The surface this binder covers is a mostly helical patch near the C-terminus of its target, bordered by a short loop and mixing nonpolar side chains with charged ones. The target is a putative exonuclease from Vapseptimavirus VAP7, possibly a single domain of it, and the binder is a 72-residue minibinder.

Target sequence: MVGLNSLKTLKQERLIRSRTFQHRPVPVIELNCTTTDNGRWYELPGSSEKLFSITTMLSKTSDDDWLLEWREALGAEKADEETERACVRGEAVHEACEYYINNDPMEKVYKRAGAYHYLFDQIKKHLDKHLGLVICQEIPLHSKVMRLAGRVDLIAFWKGELYIIDFKTSNNYKDREKTEDYGIQLAAYSQCFFEMYGIRIKKFINIISCEQRKDANLIEYTWDEMAPLLAKRVAQFHSLPQS

Starting binder: MERKELLKEIKEKVKELKKYEDNKKFKDLFKFFMELYKDIQDYKSLKKIRSFLIGLKILLNRIESYEEEKKK

This is the structural model for those sequences.
Amino acid sequence: MVGLNSLKTLKQERLIRSRTFQHRPVPVIELNCTTTDNGRWYELPGSSEKLFSITTMLSKTSDDDWLLEWREALGAEKADEETERACVRGEAVHEACEYYINNDPMEKVYKRAGAYHYLFDQIKKHLDKHLGLVICQEIPLHSKVMRLAGRVDLIAFWKGELYIIDFKTSNNYKDREKTEDYGIQLAAYSQCFFEMYGIRIKKFINIISCEQRKDANLIEYTWDEMAPLLAKRVAQFHSLPQS
Amino acid sequence: MERKELLKEIKEKVKELKKYEDNKKFKDLFKFFMELYKDIQDYKSLKKIRSFLIGLKILLNRIESYEEEKKK
Repeated sequence: MVGLNSLKTLKQERLIRSRTFQHRPVPVIELNCTTTDNGRWYELPGSSEKLFSITTMLSKTSDDDWLLEWREALGAEKADEETERACVRGEAVHEACEYYINNDPMEKVYKRAGAYHYLFDQIKKHLDKHLGLVICQEIPLHSKVMRLAGRVDLIAFWKGELYIIDFKTSNNYKDREKTEDYGIQLAAYSQCFFEMYGIRIKKFINIISCEQRKDANLIEYTWDEMAPLLAKRVAQFHSLPQS
Repeated sequence: MERKELLKEIKEKVKELKKYEDNKKFKDLFKFFMELYKDIQDYKSLKKIRSFLIGLKILLNRIESYEEEKKK
């Protein structure tokens, strides 16, 4: 039988940090960011050249049939409510992960996770096990070659190898076919990092905490498998009419 | 077979693309595609080979359209 002391001990265990993380950050090149209804773009200091966000490129070149079908099935009002809920969930978990990796007090981490603390916990156990030296977190990356930019979640050693690591939340597990755009996004970050710092990061991972499961869904990608797909999307994007 | 035919067509499109290697407007995209082309023989998935070929065709059409507009 679980007593009051056992419940108190479980709460106290969440307040105790499991480990700390070491950081060796790369120099940051800040970008100016502009967001509109038509997309997000970045500009280097002293340059007027627009570097569209990687997510804008993916949005403008993706097949949206599944999104339209989902909205029709659910209804526009309920779809907007679910989109808003998913956004709030994603921000809470993502920022909780950021605070945790920054070695912030666990009170701050769990306050940020809020109702989504269990989704953060799904990710935390993998971070505790596998995350090593952190190279950068939440910094802008850009590519002059692709004329794209974005803000990367995390680049760090993972199981002893350098990875691009991206946190997601979802209702349930997704297979690799449905996460292809996530892999292309990570390949785009790999190209940015290569151009900026001279290192080709070849391994990427999504860590996707799932509301309907007990553990995160871990999906790995490589540069070699994603780069041809990235090349196609980049060419498509630059062939679109520009306003 | 299909892989061999796709790689042959990629080689032909790369040859066409190289005619424009001095085009300053597209030099960065050209460089990006040429770096990926170096490894094309190592791609095992036909989907990935087709994706690269589609990207090449799109880029070529864009460059050719740009060059035709310059002549007018």

Every structure and outcome here comes from computation, and none from a laboratory measurement.

In the starting model, the binder's second helix lays L29, F32, F33 and L36 against the target. Its third helix runs along the target from P228 to Q236, and binder K47 forms a salt bridge with target E180. Each trial mutates the best binder so far, called the parent sequence, and is compared with it.

## Trial 1: F32E+K47N

F32E+K47N brings a large predicted loss in affinity. In the parent, F32 rests against target V145, Q191, L230 and A231, while K47 pairs with target E180. The variant cannot be placed reliably on the target. Glutamate puts a charge into mostly nonpolar surroundings and asparagine cannot form a salt bridge, so either mutation could be responsible.

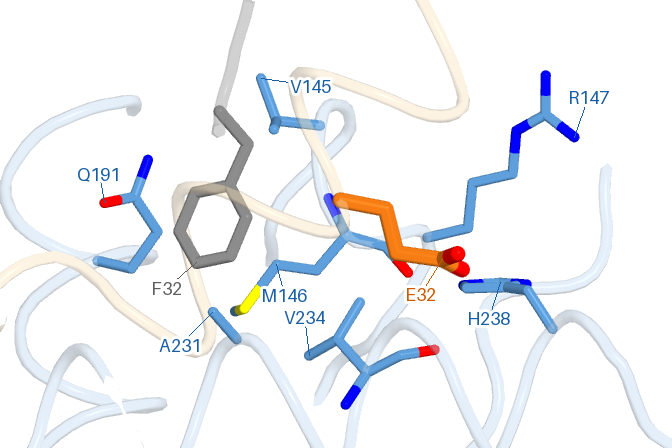
F32E laid onto the parent's pose near target V145, Q191 and A231, with the old side chain gray, the new one orange and target residues blue. In every panel, a dashed line is a polar contact in that particular model; only those that persist from model to model count as bonds in the text.

## Trial 2: I54Q

The modelled binding of the I54Q variant is on par with that of the parent sequence. I54, on the third helix, leans against target K232. Glutamine keeps that contact and adds a hydrogen bond to the same lysine. The new bond may only repay the cost of taking a polar group out of water. The parent keeps I54.

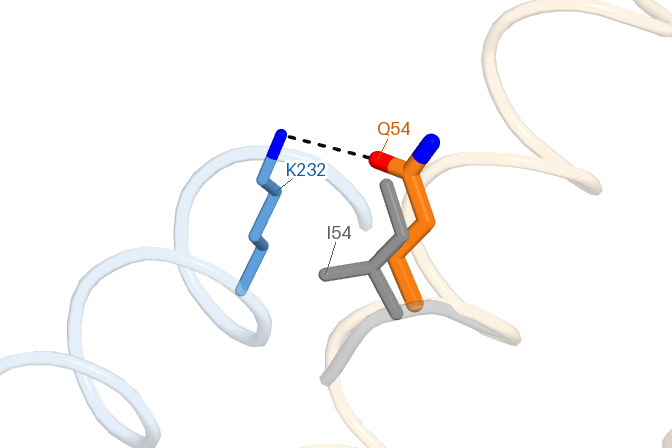
I54Q beside target K232.

## Trial 3: F32W

For F32W, the prediction is a large improvement over the parent. Tryptophan retains phenylalanine's contacts with target V145, Q191, L230 and A231, extends to M146 and V234, and forms a hydrogen bond with Q191. Its larger ring system probably fills the site more completely, and it offers an NH donor that phenylalanine lacks. Binder L36 loosens against target W223 and A227, apparently an affordable price. F32W enters the parent sequence.

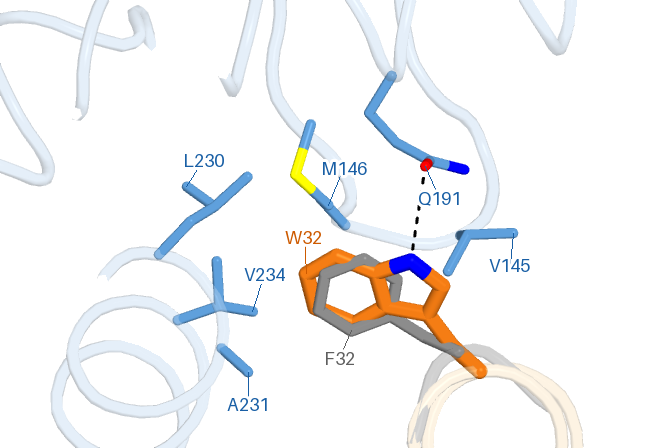
F32W among target V145, M146, Q191, L230, A231 and V234.

## Trial 4: F33A+I54M

F33A+I54M is computed to lose a great deal of affinity. The parent's F33 covers target A231 and its I54 meets target K232, but the variant has no dependable bound arrangement. Since position 54 accepts glutamine, removal of the F33 ring is the likelier cause, although methionine is not tested separately. Both mutations are dropped.

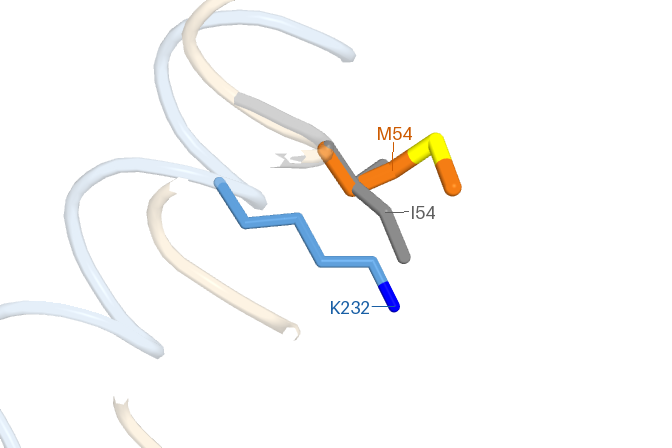
I54M laid onto the parent's pose beside target K232.

## Trial 5: L36F+K47R

The L36F+K47R variant is expected to bind far more weakly than the parent. L36 only grazes target W223, A227 and A231, whereas phenylalanine presses against them. Arginine preserves the salt bridge to target E180, and elsewhere binder S51 loses contact with target L229. The bulkier residues may nudge the helices out of place, but the contacts do not account well for so large a loss.

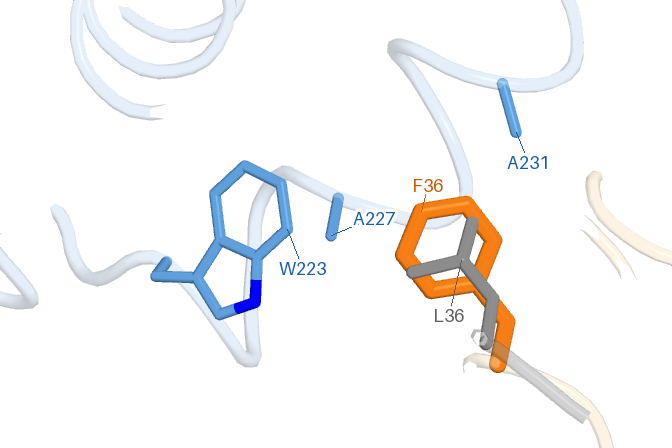
L36F beside target W223, A227 and A231.

## Trial 6: W32F+R62M

With W32F+R62M, predicted affinity declines steeply from that of the parent. Returning to phenylalanine gives up the hydrogen bond to target Q191 and the contact with V234, though binder L36 settles back against target W223 and A227. On the third helix, R62 loses its hydrogen bond to the backbone of target H238, and methionine lies against H238 and S239. Trial 3 suggests that undoing the tryptophan could be enough to explain this, leaving methionine's effect unknown.

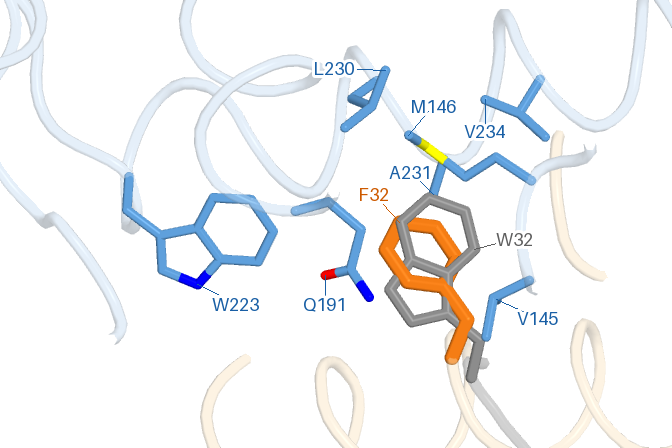
W32F with target V145, M146, Q191, L230, A231 and V234 around it.

## Trial 7: E35W

E35W gives a predicted loss in affinity. E35, on the second helix, has no lasting contact with the target, and tryptophan merely brushes target R200 and W223. A large aromatic residue generally helps when it has somewhere to bury itself. Here it probably stays exposed, while displacing a soluble residue well suited to a helix. E35 stays.

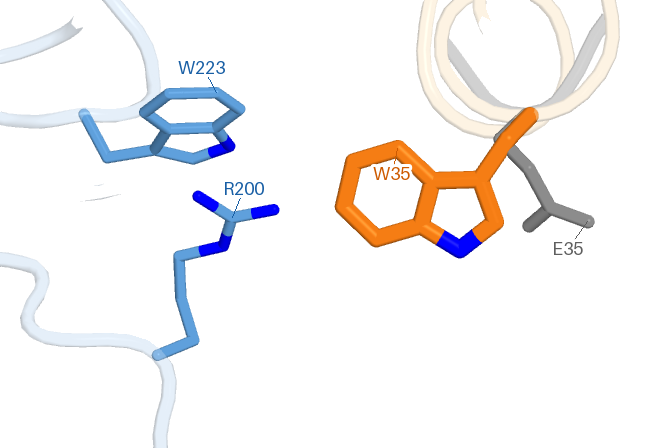
E35W near target R200 and W223.

## Trial 8: F52R

Binding of the F52R variant is modelled as far weaker than that of the parent. F52 makes only glancing contact with target P228, yet with arginine in its place no reliable complex emerges. So small a contact hardly explains the result. One possibility is that this third-helix position supports the binder's own nonpolar packing, which a charge would disturb.

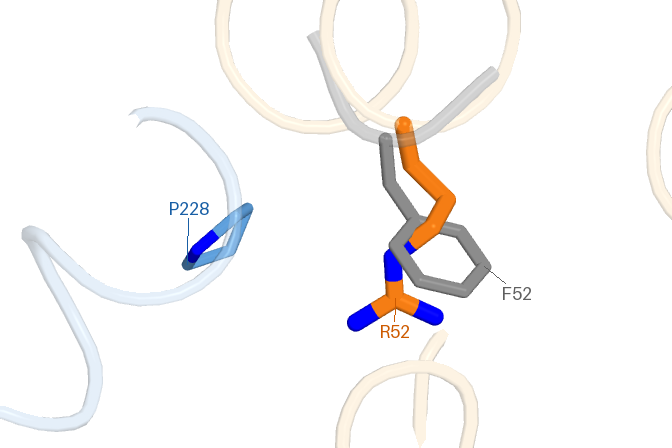
F52R near target P228.

## Trial 9: W32V

The prediction for W32V is a sharp decline from the parent, and the variant finds no well-defined position on the target. Valine is hydrophobic, but it is much too short to span the site from target V145 and M146 to L230 and V234, and it cannot hydrogen-bond to Q191. Because this mutation stands alone, it shows that nonpolar character is not enough at position 32.

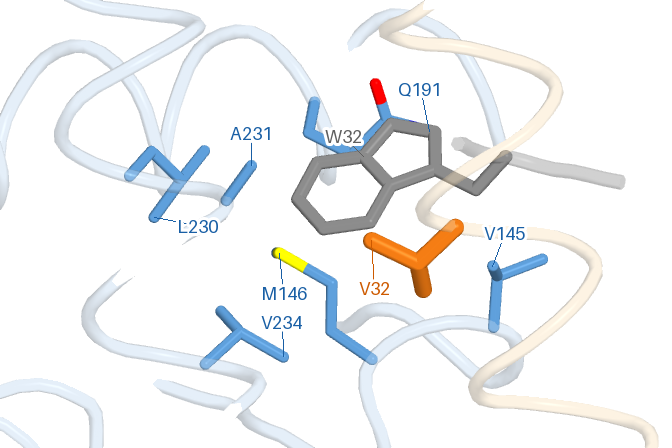
W32V laid onto the parent's pose among target V145, M146, Q191, L230, A231 and V234.

## Trial 10: D28K+K48S

D28K+K48S yields a computed gain in affinity. Position 28 reverses its charge but keeps its contact with target V145. The parent's K48 lies along target E225 and P228 and hydrogen-bonds to the backbone of D224. Serine stays against P228 and bonds to the backbone of E225 instead. A short polar side chain may let the third helix sit more comfortably here, though neither mutation can be credited alone. Both join the parent sequence.

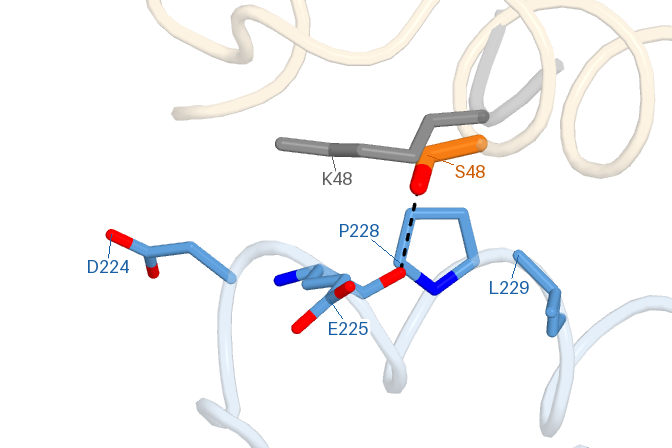
K48S beside target D224, E225, P228 and L229.

## Trial 11: I40L+I58V

The I40L+I58V variant is predicted to bind much more weakly than the parent. Before the change, I40 contacts target P228, and I58 contacts target A235 and Q236. Afterwards the binder adopts a different pose, with L40 against target F157 and V58 against target F194 and G198. Both substitutions look conservative, but altered branching or a shorter side chain may be enough to unsettle the original fit.

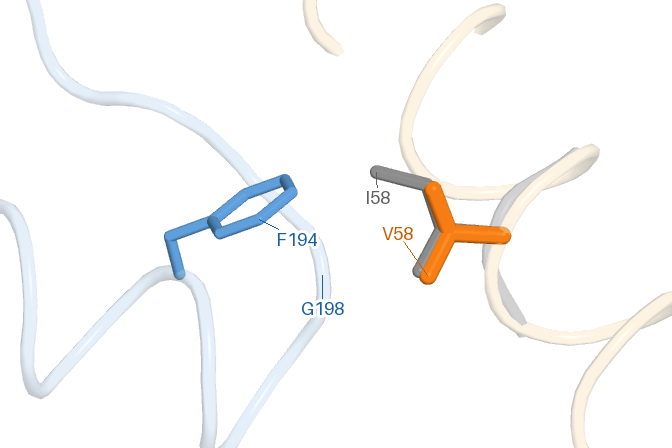
I58V near target F194 and G198, with the old binder laid onto the new pose.

## Trial 12: L29Q+F33T

For L29Q+F33T, modelled affinity falls far below that of the parent. L29 normally touches target V145 and H238, and F33 covers target A231. With polar residues at both positions, the binder's placement becomes uncertain. The pair probably strips away the nonpolar surface flanking W32, although the share of each mutation is unresolved.

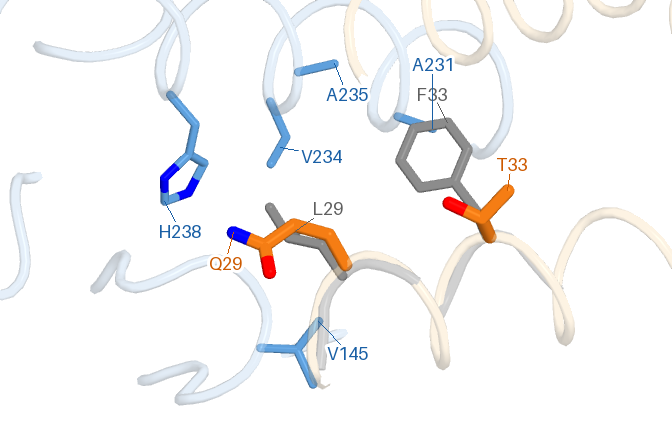
L29Q+F33T laid onto the parent's pose near target V145, A231, V234, A235 and H238.

## Trial 13: F52L+R62K

F52L+R62K produces a predicted gain in affinity. Leucine, like phenylalanine, only skims target P228. Lysine gives up arginine's hydrogen bond to the backbone of target H238 and sits loosely by H238 and S239. Elsewhere, binder S51 gains contact with target P228, while binder D42 comes close to the like charge of target D224.

These contacts do not clearly explain the gain. Leucine, unlike the arginine of trial 8, keeps position 52 nonpolar and may let the helix settle differently. Both mutations are carried forward.

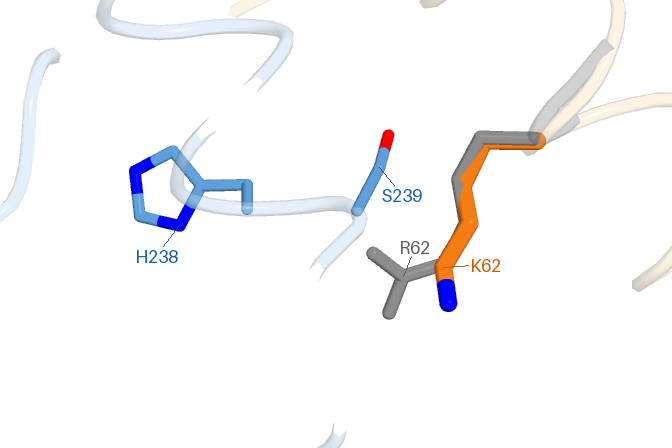
R62K near target H238 and S239.

## Trial 14: L36F+K62Y

The L36F+K62Y variant's expected binding is far weaker than the parent's. L36 lightly touches target W223, A227 and A231, and K62 lightly touches target H238 and S239. Aromatic rings at both positions leave the binder without a trustworthy pose. L36F also features in the loss in trial 5, which casts suspicion on a ring there, but it is paired with another mutation each time.

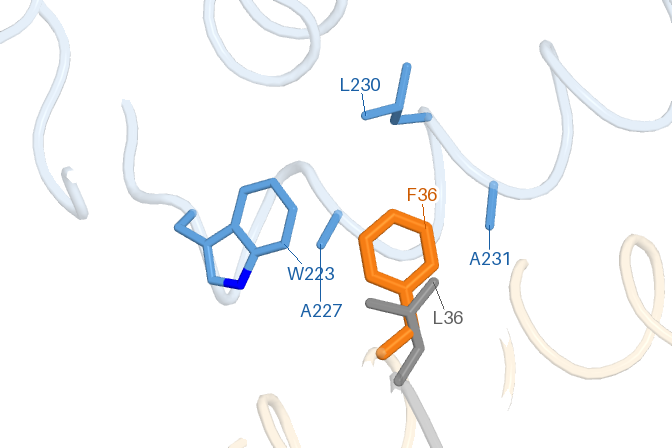
L36F near target W223, A227, L230 and A231.

## Trial 15: F33L+L36M

For F33L+L36M, the computed result is a decline from the parent. Leucine at 33 scarcely reaches target A231, which phenylalanine covers, while methionine at 36 makes firmer contact with target A227 and A231. The extra contact may fail to compensate for the missing ring, or methionine may carry a cost of its own. The parent is unchanged.

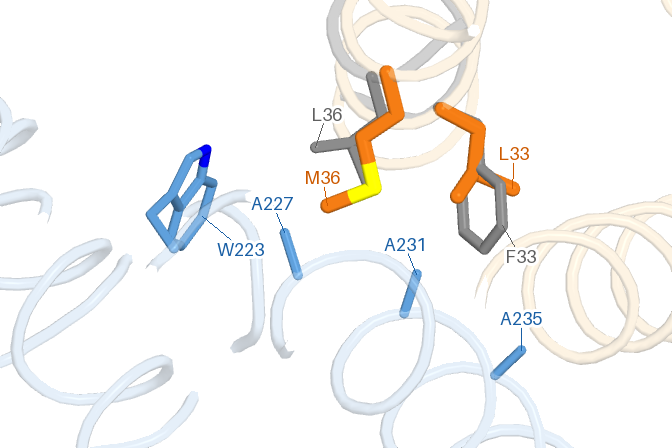
F33L+L36M beside target W223, A227, A231 and A235.

## Trial 16: L29I+S48I

L29I+S48I leads to a large predicted loss in affinity. Position 29 trades its contact with target H238 for faint ones with V145 and V234. Isoleucine at 48 lies against target E225, P228 and L229 but cannot make serine's hydrogen bond to the E225 backbone.

Nearby, binder Y43 parts from target D224 and binder S51 from target P228, as though the added bulk pushes this end away. Binder K62 gains a hydrogen bond to the target H238 backbone and binder D42 moves away from target D224, but neither rescues the variant.

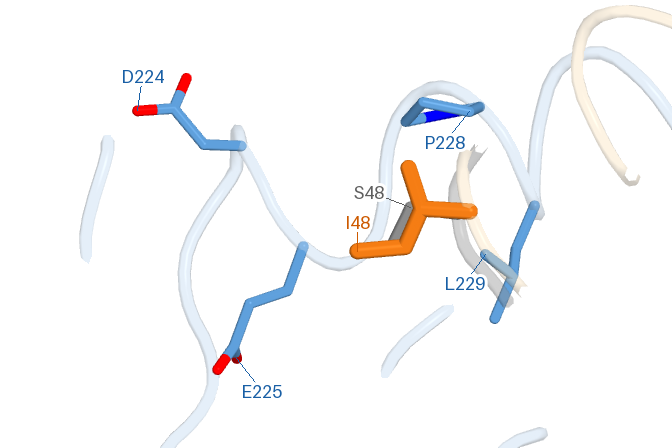
S48I beside target D224, E225, P228 and L229.

## Trial 17: W32H+S51P

The W32H+S51P variant is modelled as binding far more weakly than the parent, with no convincing placement on the target. Histidine can donate a hydrogen bond, but it is smaller and more polar than the tryptophan reaching from target V145 to V234. S51 nestles against target P228, L229 and K232, and proline there is likely to distort the third helix. Either change could be enough.

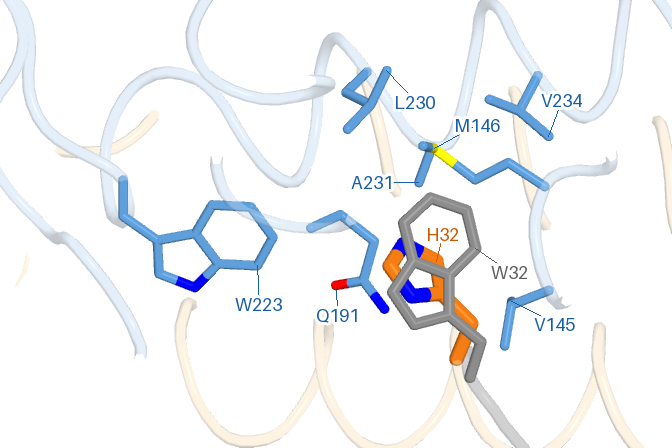
W32H laid onto the parent's pose among target V145, M146, Q191, L230, A231 and V234.

## Trial 18: W32I+D42Y

With W32I+D42Y, the prediction is a steep decline from the parent. Of tryptophan's target partners, isoleucine keeps only V145, and the hydrogen bond to Q191 disappears. Tyrosine removes the like-charge pairing with target D224 but finds no stable contact of its own. Binder L36 gains target A227, while binder Y43 loses target D224. As with valine, an underfilled site at position 32 is the probable cause, and it could mask any benefit from D42Y.

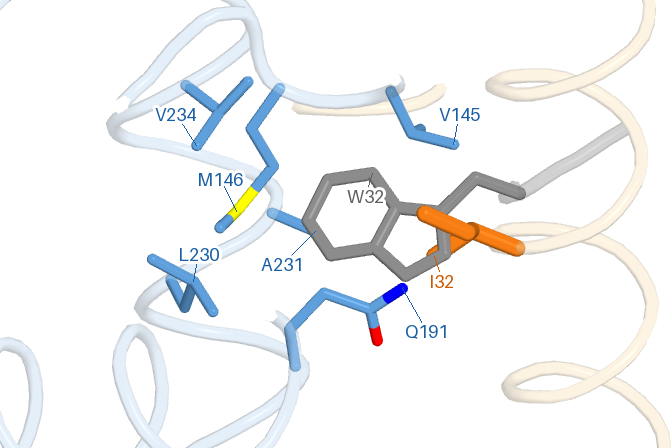
W32I among target V145, M146, Q191, L230, A231 and V234.

## The resulting design

The best design is the parent sequence established in trial 13, carrying D28K+F32W+K48S+F52L+R62K. It has a confidently modelled interface and is predicted to bind far more strongly than the starting binder.

Final binder: MERKELLKEIKEKVKELKKYEDNKKFKKLFKWFMELYKDIQDYKSLKSIRSLLIGLKILLNKIESYEEEKKK

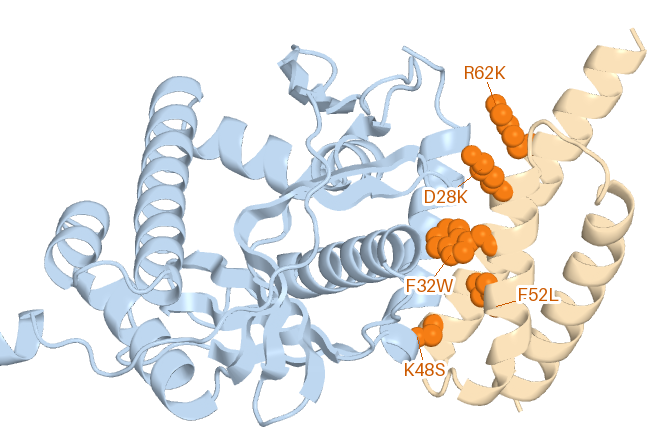
The final complex, with the target pale blue, the binder pale orange and side chains that differ from the start shown as orange spheres.

## What this target wants

Above all, the predictions favor tryptophan at binder position 32, filling the site formed by target V145, M146, L230, A231 and V234 and hydrogen-bonding to Q191. Phenylalanine is a weaker fit, and every variant with a smaller or charged residue there fares badly. The predictions also favor keeping L29 against target H238 and F33 against A231, with leucine at 36, though this evidence comes from paired mutations.

Along the third helix, the favored arrangement has K47 paired with target E180, small polar residues at 48 and 51 near target P228, and I58 against target A235 and Q236. Position 54 accepts isoleucine or glutamine beside target K232. Lysines at 28 and 62 and leucine at 52 belong to improving pairs, so their individual value remains open.

The predictions argue against a charge like arginine at 52 and tryptophan at 35 and, less directly, against added bulk at 36 or 48 and proline within the third helix. Extra contacts alone are a poor guide on this surface, where the clearest predicted gain comes from a side chain that matches its site in both size and hydrogen bonding.